A surface built mostly of loops poses an awkward chemical problem, because its exposed backbone and charged side chains are already well solvated, and a binder must compensate for the water it displaces. The site considered here, on a TLDc domain-containing protein from Bdelloidea, was of this kind, with acidic and polar residues interspersed with lysines and a few hydrophobic groups.

The target sequence was: MRGGTLLCADYQMKLNDFYGNARQKWKLIYKGTEDGFSGEDFHRCSDNEGPTMTIIQTKDDNYLFGGYSEISWKRDGYFRRDPAAFLFTLTNAHGIQPTKFFKNSDDTFSVGHTKNSGPYFGGVVQDEKHLCDFRICNNAHILQGSTSDFPTAYIDTTEKGERLFAGEKNFLVEEIEVYKLEDEDKEEAQNEDEETLENKDEDEAENEDEDGSDR

The starting binder was a nanobody (VHH): EVQLVESGGGLVQPGGSLRLSCAASGFTDSNDSAGWFRQAPGQEREFVAWILSSGGSTYYSDSAKGRFTISRDNAKNTVYLQMNSLKPEDTGVYFCAKFDINLETLRSYLSWGQGTQVTVSS

Backbone model:
Amino acid sequence: MRGGTLLCADYQMKLNDFYGNARQKWKLIYKGTEDGFSGEDFHRCSDNEGPTMTIIQTKDDNYLFGGYSEISWKRDGYFRRDPAAFLFTLTNAHGIQPTKFFKNSDDTFSVGHTKNSGPYFGGVVQDEKHLCDFRICNNAHILQGSTSDFPTAYIDTTEKGERLFAGEKNFLVEEIEVYKLEDEDKEEAQNEDEETLENKDEDEAENEDEDGSDR
Amino acid sequence: EVQLVESGGGLVQPGGSLRLSCAASGFTDSNDSAGWFRQAPGQEREFVAWILSSGGSTYYSDSAKGRFTISRDNAKNTVYLQMNSLKPEDTGVYFCAKFDINLETLRSYLSWGQGTQVTVSS
């Protein structure tokens, strides 16, 4: 992972194993200590950048965890399904080895595209209540609004629950890093794009009707 | 309430195969994601395999990859684990698990079956 400081080589290799390609290259696009910790700073750097890998370091204990989102981040206020999304822990309060957490259902939300906060993974929504697997609040380095209700939309194979990621339900953040897929890996993206051929059938129908957008 | 009943366990020689089944009552829609965990005596329960409700994405532990295959038959409300190339280290009680949500708390949790014994020994 090029440009960041959070991950040693072993953890970079482990995240590529979780992603499914040992040779995948990543480029840093957001770092909280360099770009700012506000939700606006996160979205300014990370929105509309395609698939991303997000890494969170907790304050004091320096636990490392995060998530992958295949769809682009946005700040339009919607919660989105992304079947390719996953979460992970690299270091934690429980001594658990690096672990990938996959989606628990096709019907739960994978990410929240909130307007005023940082990365939001999960969740479950009913009757105006929103629970997240984890979310990073605005100015998370000084505000205690970052939290986990894990598990909600991702399966907890460790059974440690909401204390898995940060050791406690609410936490402060020391650092955030967001990485995007490196453009020079187009051949791998094309090898995965047997979906592109299938999506092409859907998208070509849409593209042939350019006047279908009514903005 | 969901009830899960595992079957297909038994004694098998190293290199052998078994097929586990998990039949569920109360799987009334296609949203029921499910999978398998196992537990050897004196050890913590460990993840083996998971399959999403639509029969789509599957996930395996490192020890299961390449040897085990999870599948489901939605018409029968049944999840299967095909286990090939079995090793003594695969010995344990295999539990079926199903994803669920507590509607009062919105917390997700796993519902568990009673388990089926798998023993791999020469």

Residues were numbered sequentially along each chain, without an antibody numbering scheme. Every structure and effect described here came from a computational prediction of the interface, and none was measured. Each mutant was made from, and compared with, the best design so far, termed the parent.

The combination of Phe99Asp, Ile101Leu and Arg107His, all in CDR3, was predicted to diminish binding greatly. In the parent, Phe99 rested against target Asn104 and Ser105, Arg107 formed salt bridges with target Asp149 and Glu162, and Ile101 had no stable contact. The mutant could not be placed reliably, but a shorter, mostly neutral histidine and an added carboxylate plausibly suited this acidic surface poorly.

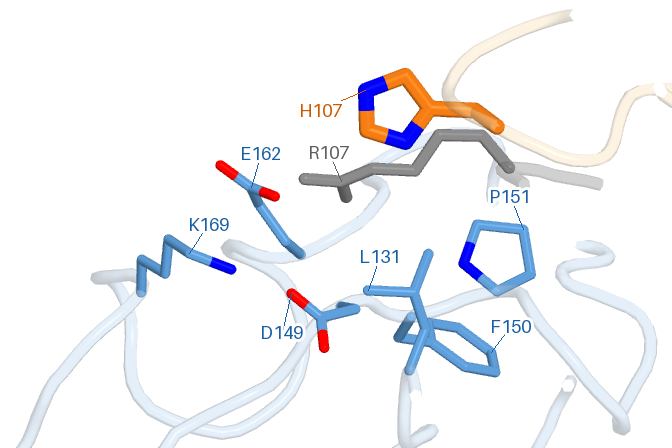
Arg107His is shown on the parent's pose near target Asp149 and Glu162, with the old side chain gray, the new one orange and target residues blue. Only one of the repeated predictions is pictured each time, with dashes for its possible hydrogen bonds; the text follows the consensus of the predictions, so the two can differ.

Ser54Lys, in CDR2, left predicted binding essentially unchanged and was not retained. The serine had hydrogen-bonded to target Asp106. The lysine reached that residue through its backbone, as did binder Gly55, and formed a salt bridge with target Asp107. Exposed ion pairs often barely repay their desolvation, which may explain the lack of benefit.

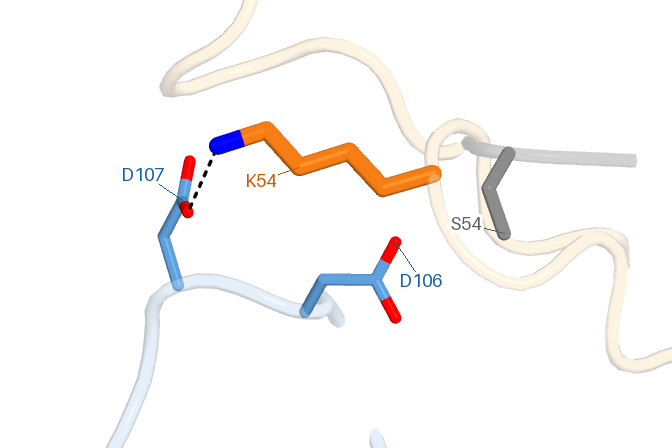
Ser54Lys is shown beside target Asp106 and Asp107.

Together, Leu52Thr, Tyr59Met and Phe99Leu were predicted to diminish binding severely. The parent's CDR2 residues Leu52 and Tyr59 lay against target Ser105 and Phe102, respectively, so all three mutations altered packing along one target loop. No dependable pose emerged, and their contributions could not be separated.

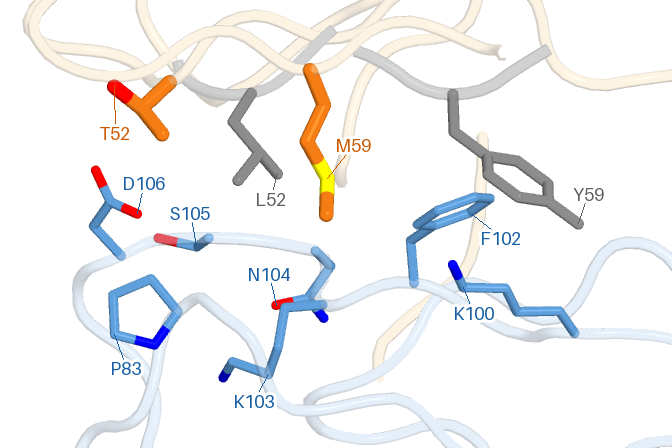
Leu52Thr and Tyr59Met are shown with target Pro83 and the Phe102 to Asp106 segment.

Ser108Arg, in CDR3, was predicted to diminish binding sharply. The serine had hydrogen-bonded to the backbone of target Pro151 and touched target Thr152. The mutant's placement was uncertain, but a long, cationic side chain may have been hard to accommodate where the two backbones met.

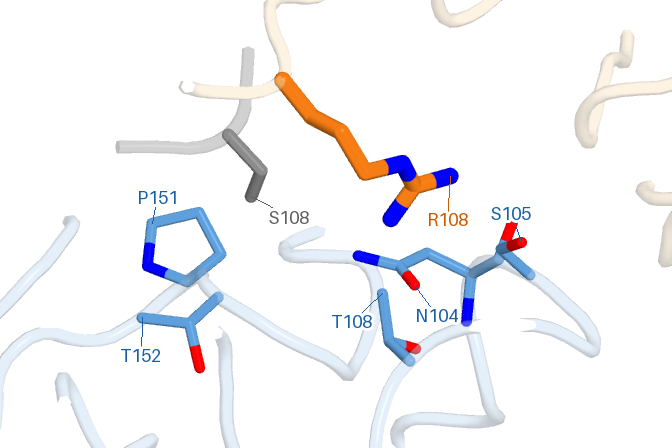
Ser108Arg is shown on the parent's pose near target Asn104, Pro151 and Thr152.

The single mutation Leu52Phe was also predicted to diminish binding greatly. Leucine had fitted against target Ser105, whereas phenylalanine yielded no reliable complex. Since both are hydrophobic, shape was the likelier difficulty.

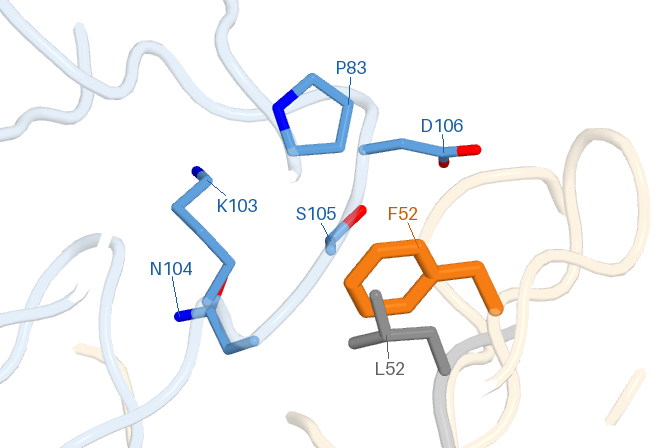
Leu52Phe is shown with target Pro83 and the Lys103 to Asp106 segment.

Pairing Asn31Asp in CDR1 with Ile101Leu was predicted to diminish binding. Neither original residue touched the target consistently, and the mutant's pose was unresolved, so the contacts offered no explanation.

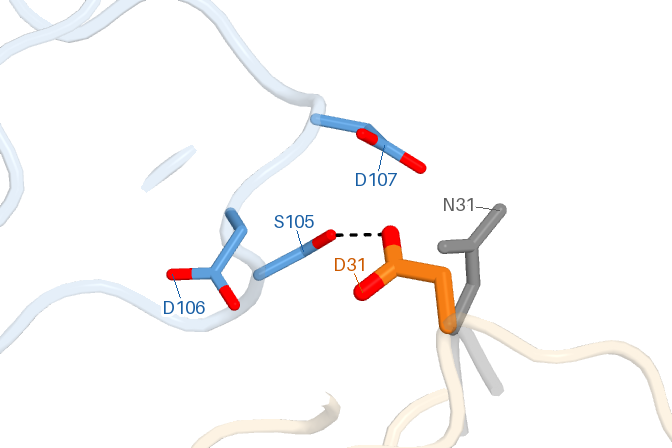
Asn31Asp is shown near target Ser105, Asp106 and Asp107.

A mutant carrying Leu52Ile, Ser54Asn and Arg107Leu was predicted to have greatly diminished binding. It had no trustworthy pose, but leucine could not have reproduced the arginine's salt bridges to target Asp149 and Glu162. The CDR2 mutations may also have disturbed contacts with target Ser105 and Asp106.

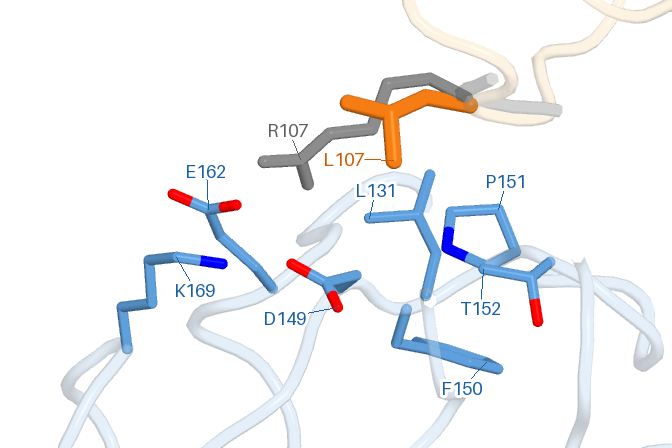
Arg107Leu is shown among target Asp149, Pro151, Glu162 and Lys169.

Gly55Ser, in CDR2, was predicted to boost binding, and this mutant became the parent. Glycine had made no persistent contact, while serine hydrogen-bonded to target Asp106 through both backbone and side chain. A small hydroxyl donor suits a carboxylate, and replacing glycine may also have steadied the loop.

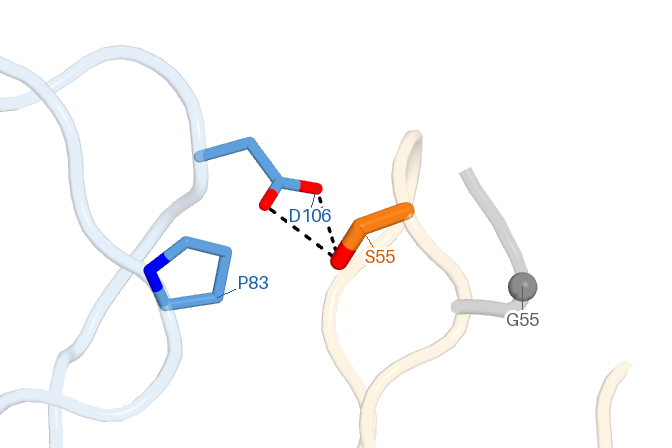
Gly55Ser is shown near target Pro83 and Asp106, with the earlier binder laid onto the mutant's pose.

Introducing Ser54Tyr, Tyr59Leu and Leu106Tyr was predicted to diminish binding severely. In the parent, Ser54 contacted target Asp106, and Leu106 of CDR3 nestled among target Val124, Gln126, Lys129 and Leu131. Binder Tyr59 lay against target Phe102 and Lys103 and hydrogen-bonded to the backbone of target Pro83. Loss of that hydroxyl or crowding by the new rings could have been responsible, although no reliable pose was available to distinguish them.

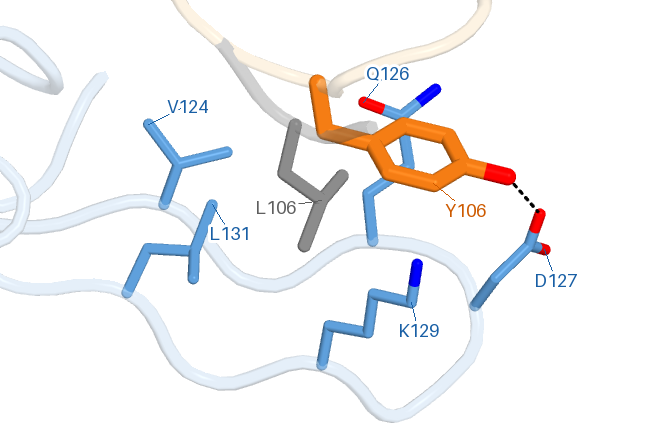
Leu106Tyr is shown with target Val124, Gln126, Lys129 and Leu131.

Ser54Lys, Phe99Leu and Arg107Lys were jointly predicted to boost binding, and all were carried forward. Binder Lys54 added a salt bridge to target Asp107, Leu99 stayed against target Asn104, and Lys107 kept the bridge to target Glu162 without the arginine's proximity to target Lys169. Binder Ser108 lost its packing against target Thr152. Relief of charge repulsion may have helped, but no mutation was isolated here, and Ser54Lys alone had been neutral in an earlier parent.

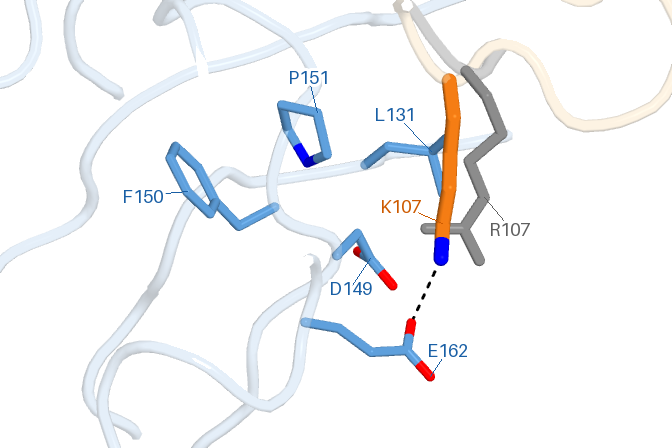
Arg107Lys is shown beside target Asp149, Pro151 and Glu162.

The set Asn31Asp, Ser57Ile and Ser108Tyr was predicted to boost binding and gave the next parent. In CDR2, Ile57 turned a marginal contact with target Pro83 into packing, while binder Tyr108 traded the serine's hydrogen bonds to target Asn104 and Pro151 for contact with target Thr108 and Val124. Binder Asp31 hydrogen-bonded to target Ser105, although it approached the like charge of target Asp107. Elsewhere, binder Lys107 gained a hydrogen bond to the backbone of target Asp149, and binder Ser33 lost one to target Asn104. Added nonpolar burial may have outweighed the polar losses.

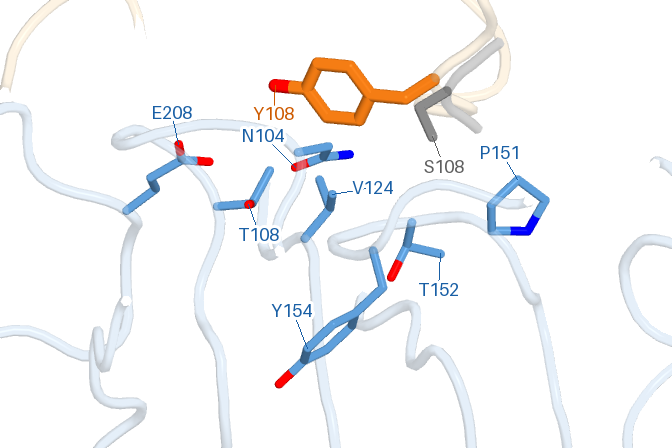
Ser108Tyr is shown among target Asn104, Thr108, Val124 and Pro151.

Asp32Asn in CDR1, combined with Ile101Leu, was predicted to boost binding, and both were kept. Neither position contacted the target steadily before or after, so the effect was presumably indirect. CDR3 did engage target Pro151 more closely, with binder Lys107 and Tyr109 packing against it and binder Tyr108 forming a backbone-to-backbone hydrogen bond. Removing a negative charge from a binder facing an acidic site may also have contributed.

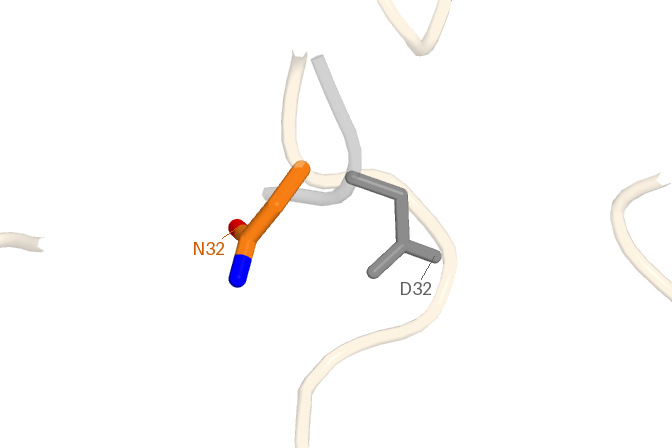
Asp32Asn is shown with no target residue near enough to be drawn.

Ser55Phe was predicted to diminish binding greatly. Phenylalanine preserved the backbone hydrogen bond to target Asp106, but offered the carboxylate a ring in place of a hydroxyl. The newly acquired CDR3 contacts with target Pro151 also vanished, suggesting that the disturbance spread across the interface.

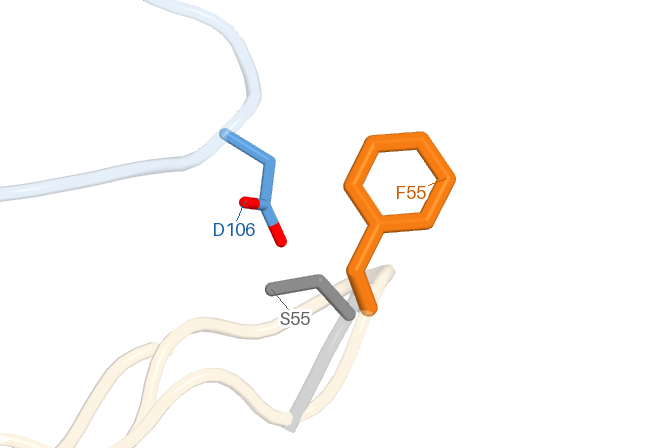
Ser55Phe is shown beside target Asp106.

Tyr59Val with Tyr108Thr was predicted to diminish binding sharply. Valine still touched target Phe102 but no longer reached target Pro83 or Lys103. Threonine gained hydrogen bonds to target Asn104 and Thr152 while giving up packing against target Thr108 and Val124. Binder Lys107 and Tyr109 also left target Pro151, and framework Trp112 lost its hydrogen bond to target Glu159. The new polar contacts apparently could not replace what the two rings had supplied.

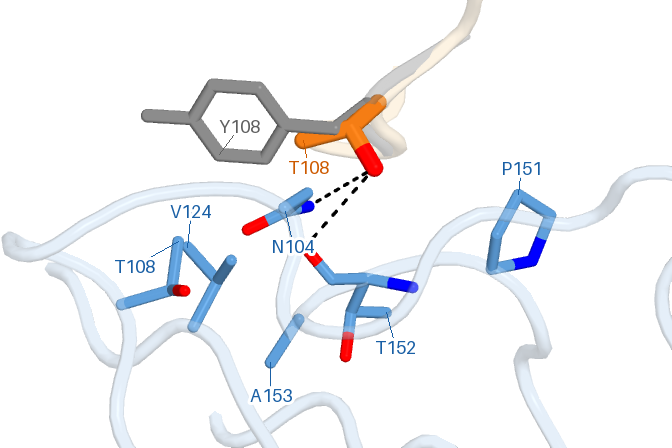
Tyr108Thr is shown with target Asn104, Thr108, Val124, Pro151 and Thr152.

The reversion Ser55Gly was predicted to diminish binding greatly. Glycine only grazed target Asp106, and binder Phe47, Leu52 and Lys107 lost packing against target Thr157, Asn104 and Pro151, respectively. With both a smaller and a larger residue faring worse, the serine's hydroxyl appeared to help anchor the whole pose.

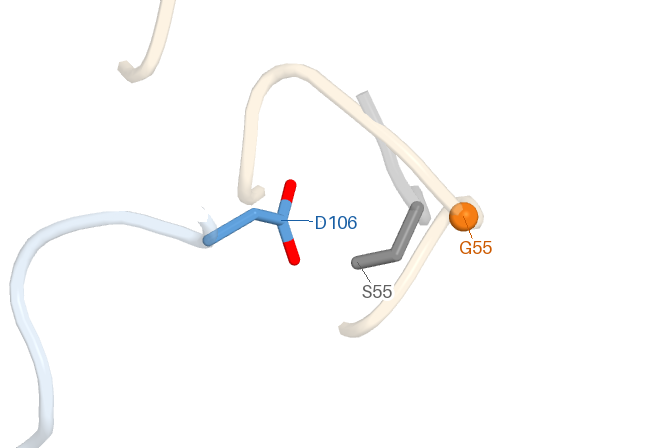
Ser55Gly is shown next to target Asp106.

Combining Leu52Tyr with Lys54Arg was predicted to diminish binding severely. Tyrosine retained leucine's contacts and added a hydrogen bond to the backbone of target Lys103, while arginine kept the bridge to target Asp107 but released target Asp106. Binder Phe47, Ile57 and Tyr59 lost packing against target Thr157, Pro83 and Lys103, respectively. A ring at binder position 52 may have displaced its neighbours, consistent with Leu52Phe, though the arginine could have shared responsibility.

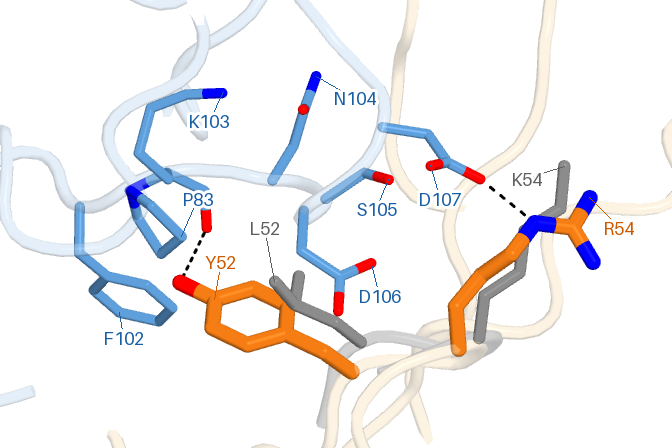
Leu52Tyr and Lys54Arg are shown with target Pro83 and the Phe102 to Asp107 segment.

Ser55Tyr and Tyr59Thr together were predicted to diminish binding greatly. The mutant could not be positioned with confidence. It lacked the side chains that had hydrogen-bonded to target Asp106 and Pro83, and either loss may have mattered.

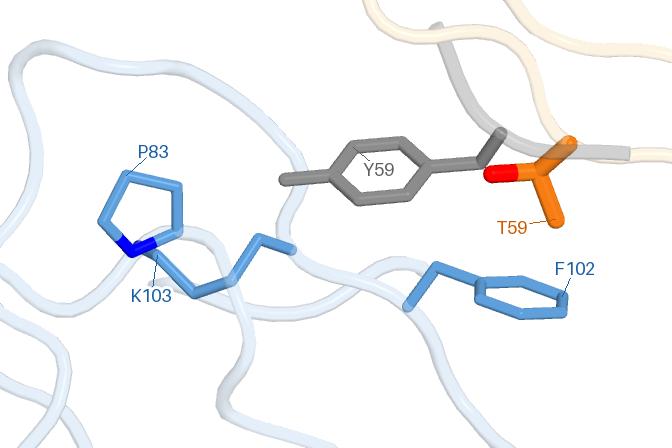
Tyr59Thr is shown with target Pro83, Phe102 and Lys103.

The best design was therefore the parent established by Asp32Asn and Ile101Leu, which also carried Asn31Asp, Ser54Lys, Gly55Ser, Ser57Ile, Phe99Leu, Arg107Lys and Ser108Tyr. Its interface was modelled with confidence, and the accumulated mutations were predicted to boost binding greatly over the starting nanobody.

Its sequence was: EVQLVESGGGLVQPGGSLRLSCAASGFTDSDNSAGWFRQAPGQEREFVAWILSKSGITYYSDSAKGRFTISRDNAKNTVYLQMNSLKPEDTGVYFCAKLDLNLETLKYYLSWGQGTQVTVSS

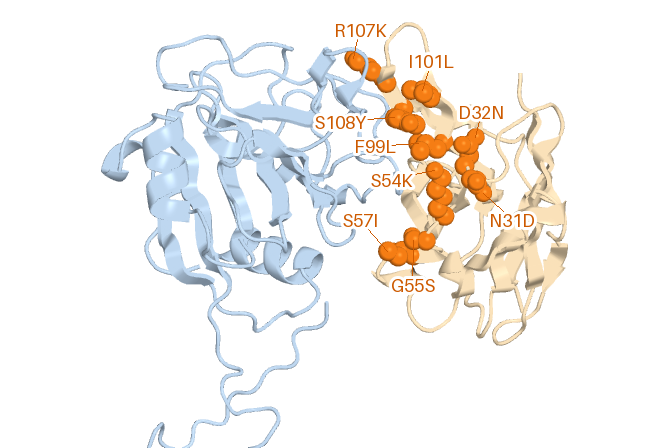
The whole final complex is shown with the target pale blue, the binder pale orange and side chains that differ from the start as orange spheres.

Overall, the predictions favored a binder whose CDR2 closely complemented the target loop from Phe102 to Asp107. The clearest preferences were for serine at binder position 55, donating hydrogen bonds to target Asp106, and for aliphatic leucine at 52. Evidence from combined mutations also supported lysine at 54 beside target Asp107, isoleucine at 57 against target Pro83, and tyrosine at 59 spanning target Pro83, Phe102 and Lys103.

In CDR3, the favored design had leucines at 99 and 106, a cation at 107 paired with target Glu162, and a tyrosine at 108 that covered target Thr108 and Val124 while its backbone bonded to target Pro151. Binder Phe37, Phe47, Trp50 and Leu110 supplied packing around target Phe102, Ile155 and Thr157, but were never varied. The predictions disfavored aromatic residues at binder positions 52 and 55, glycine at 55 and arginine at 108. Less conclusively, because these mutations always accompanied others, they also disfavored replacing the binder's Tyr59 or removing its positive charge at 107.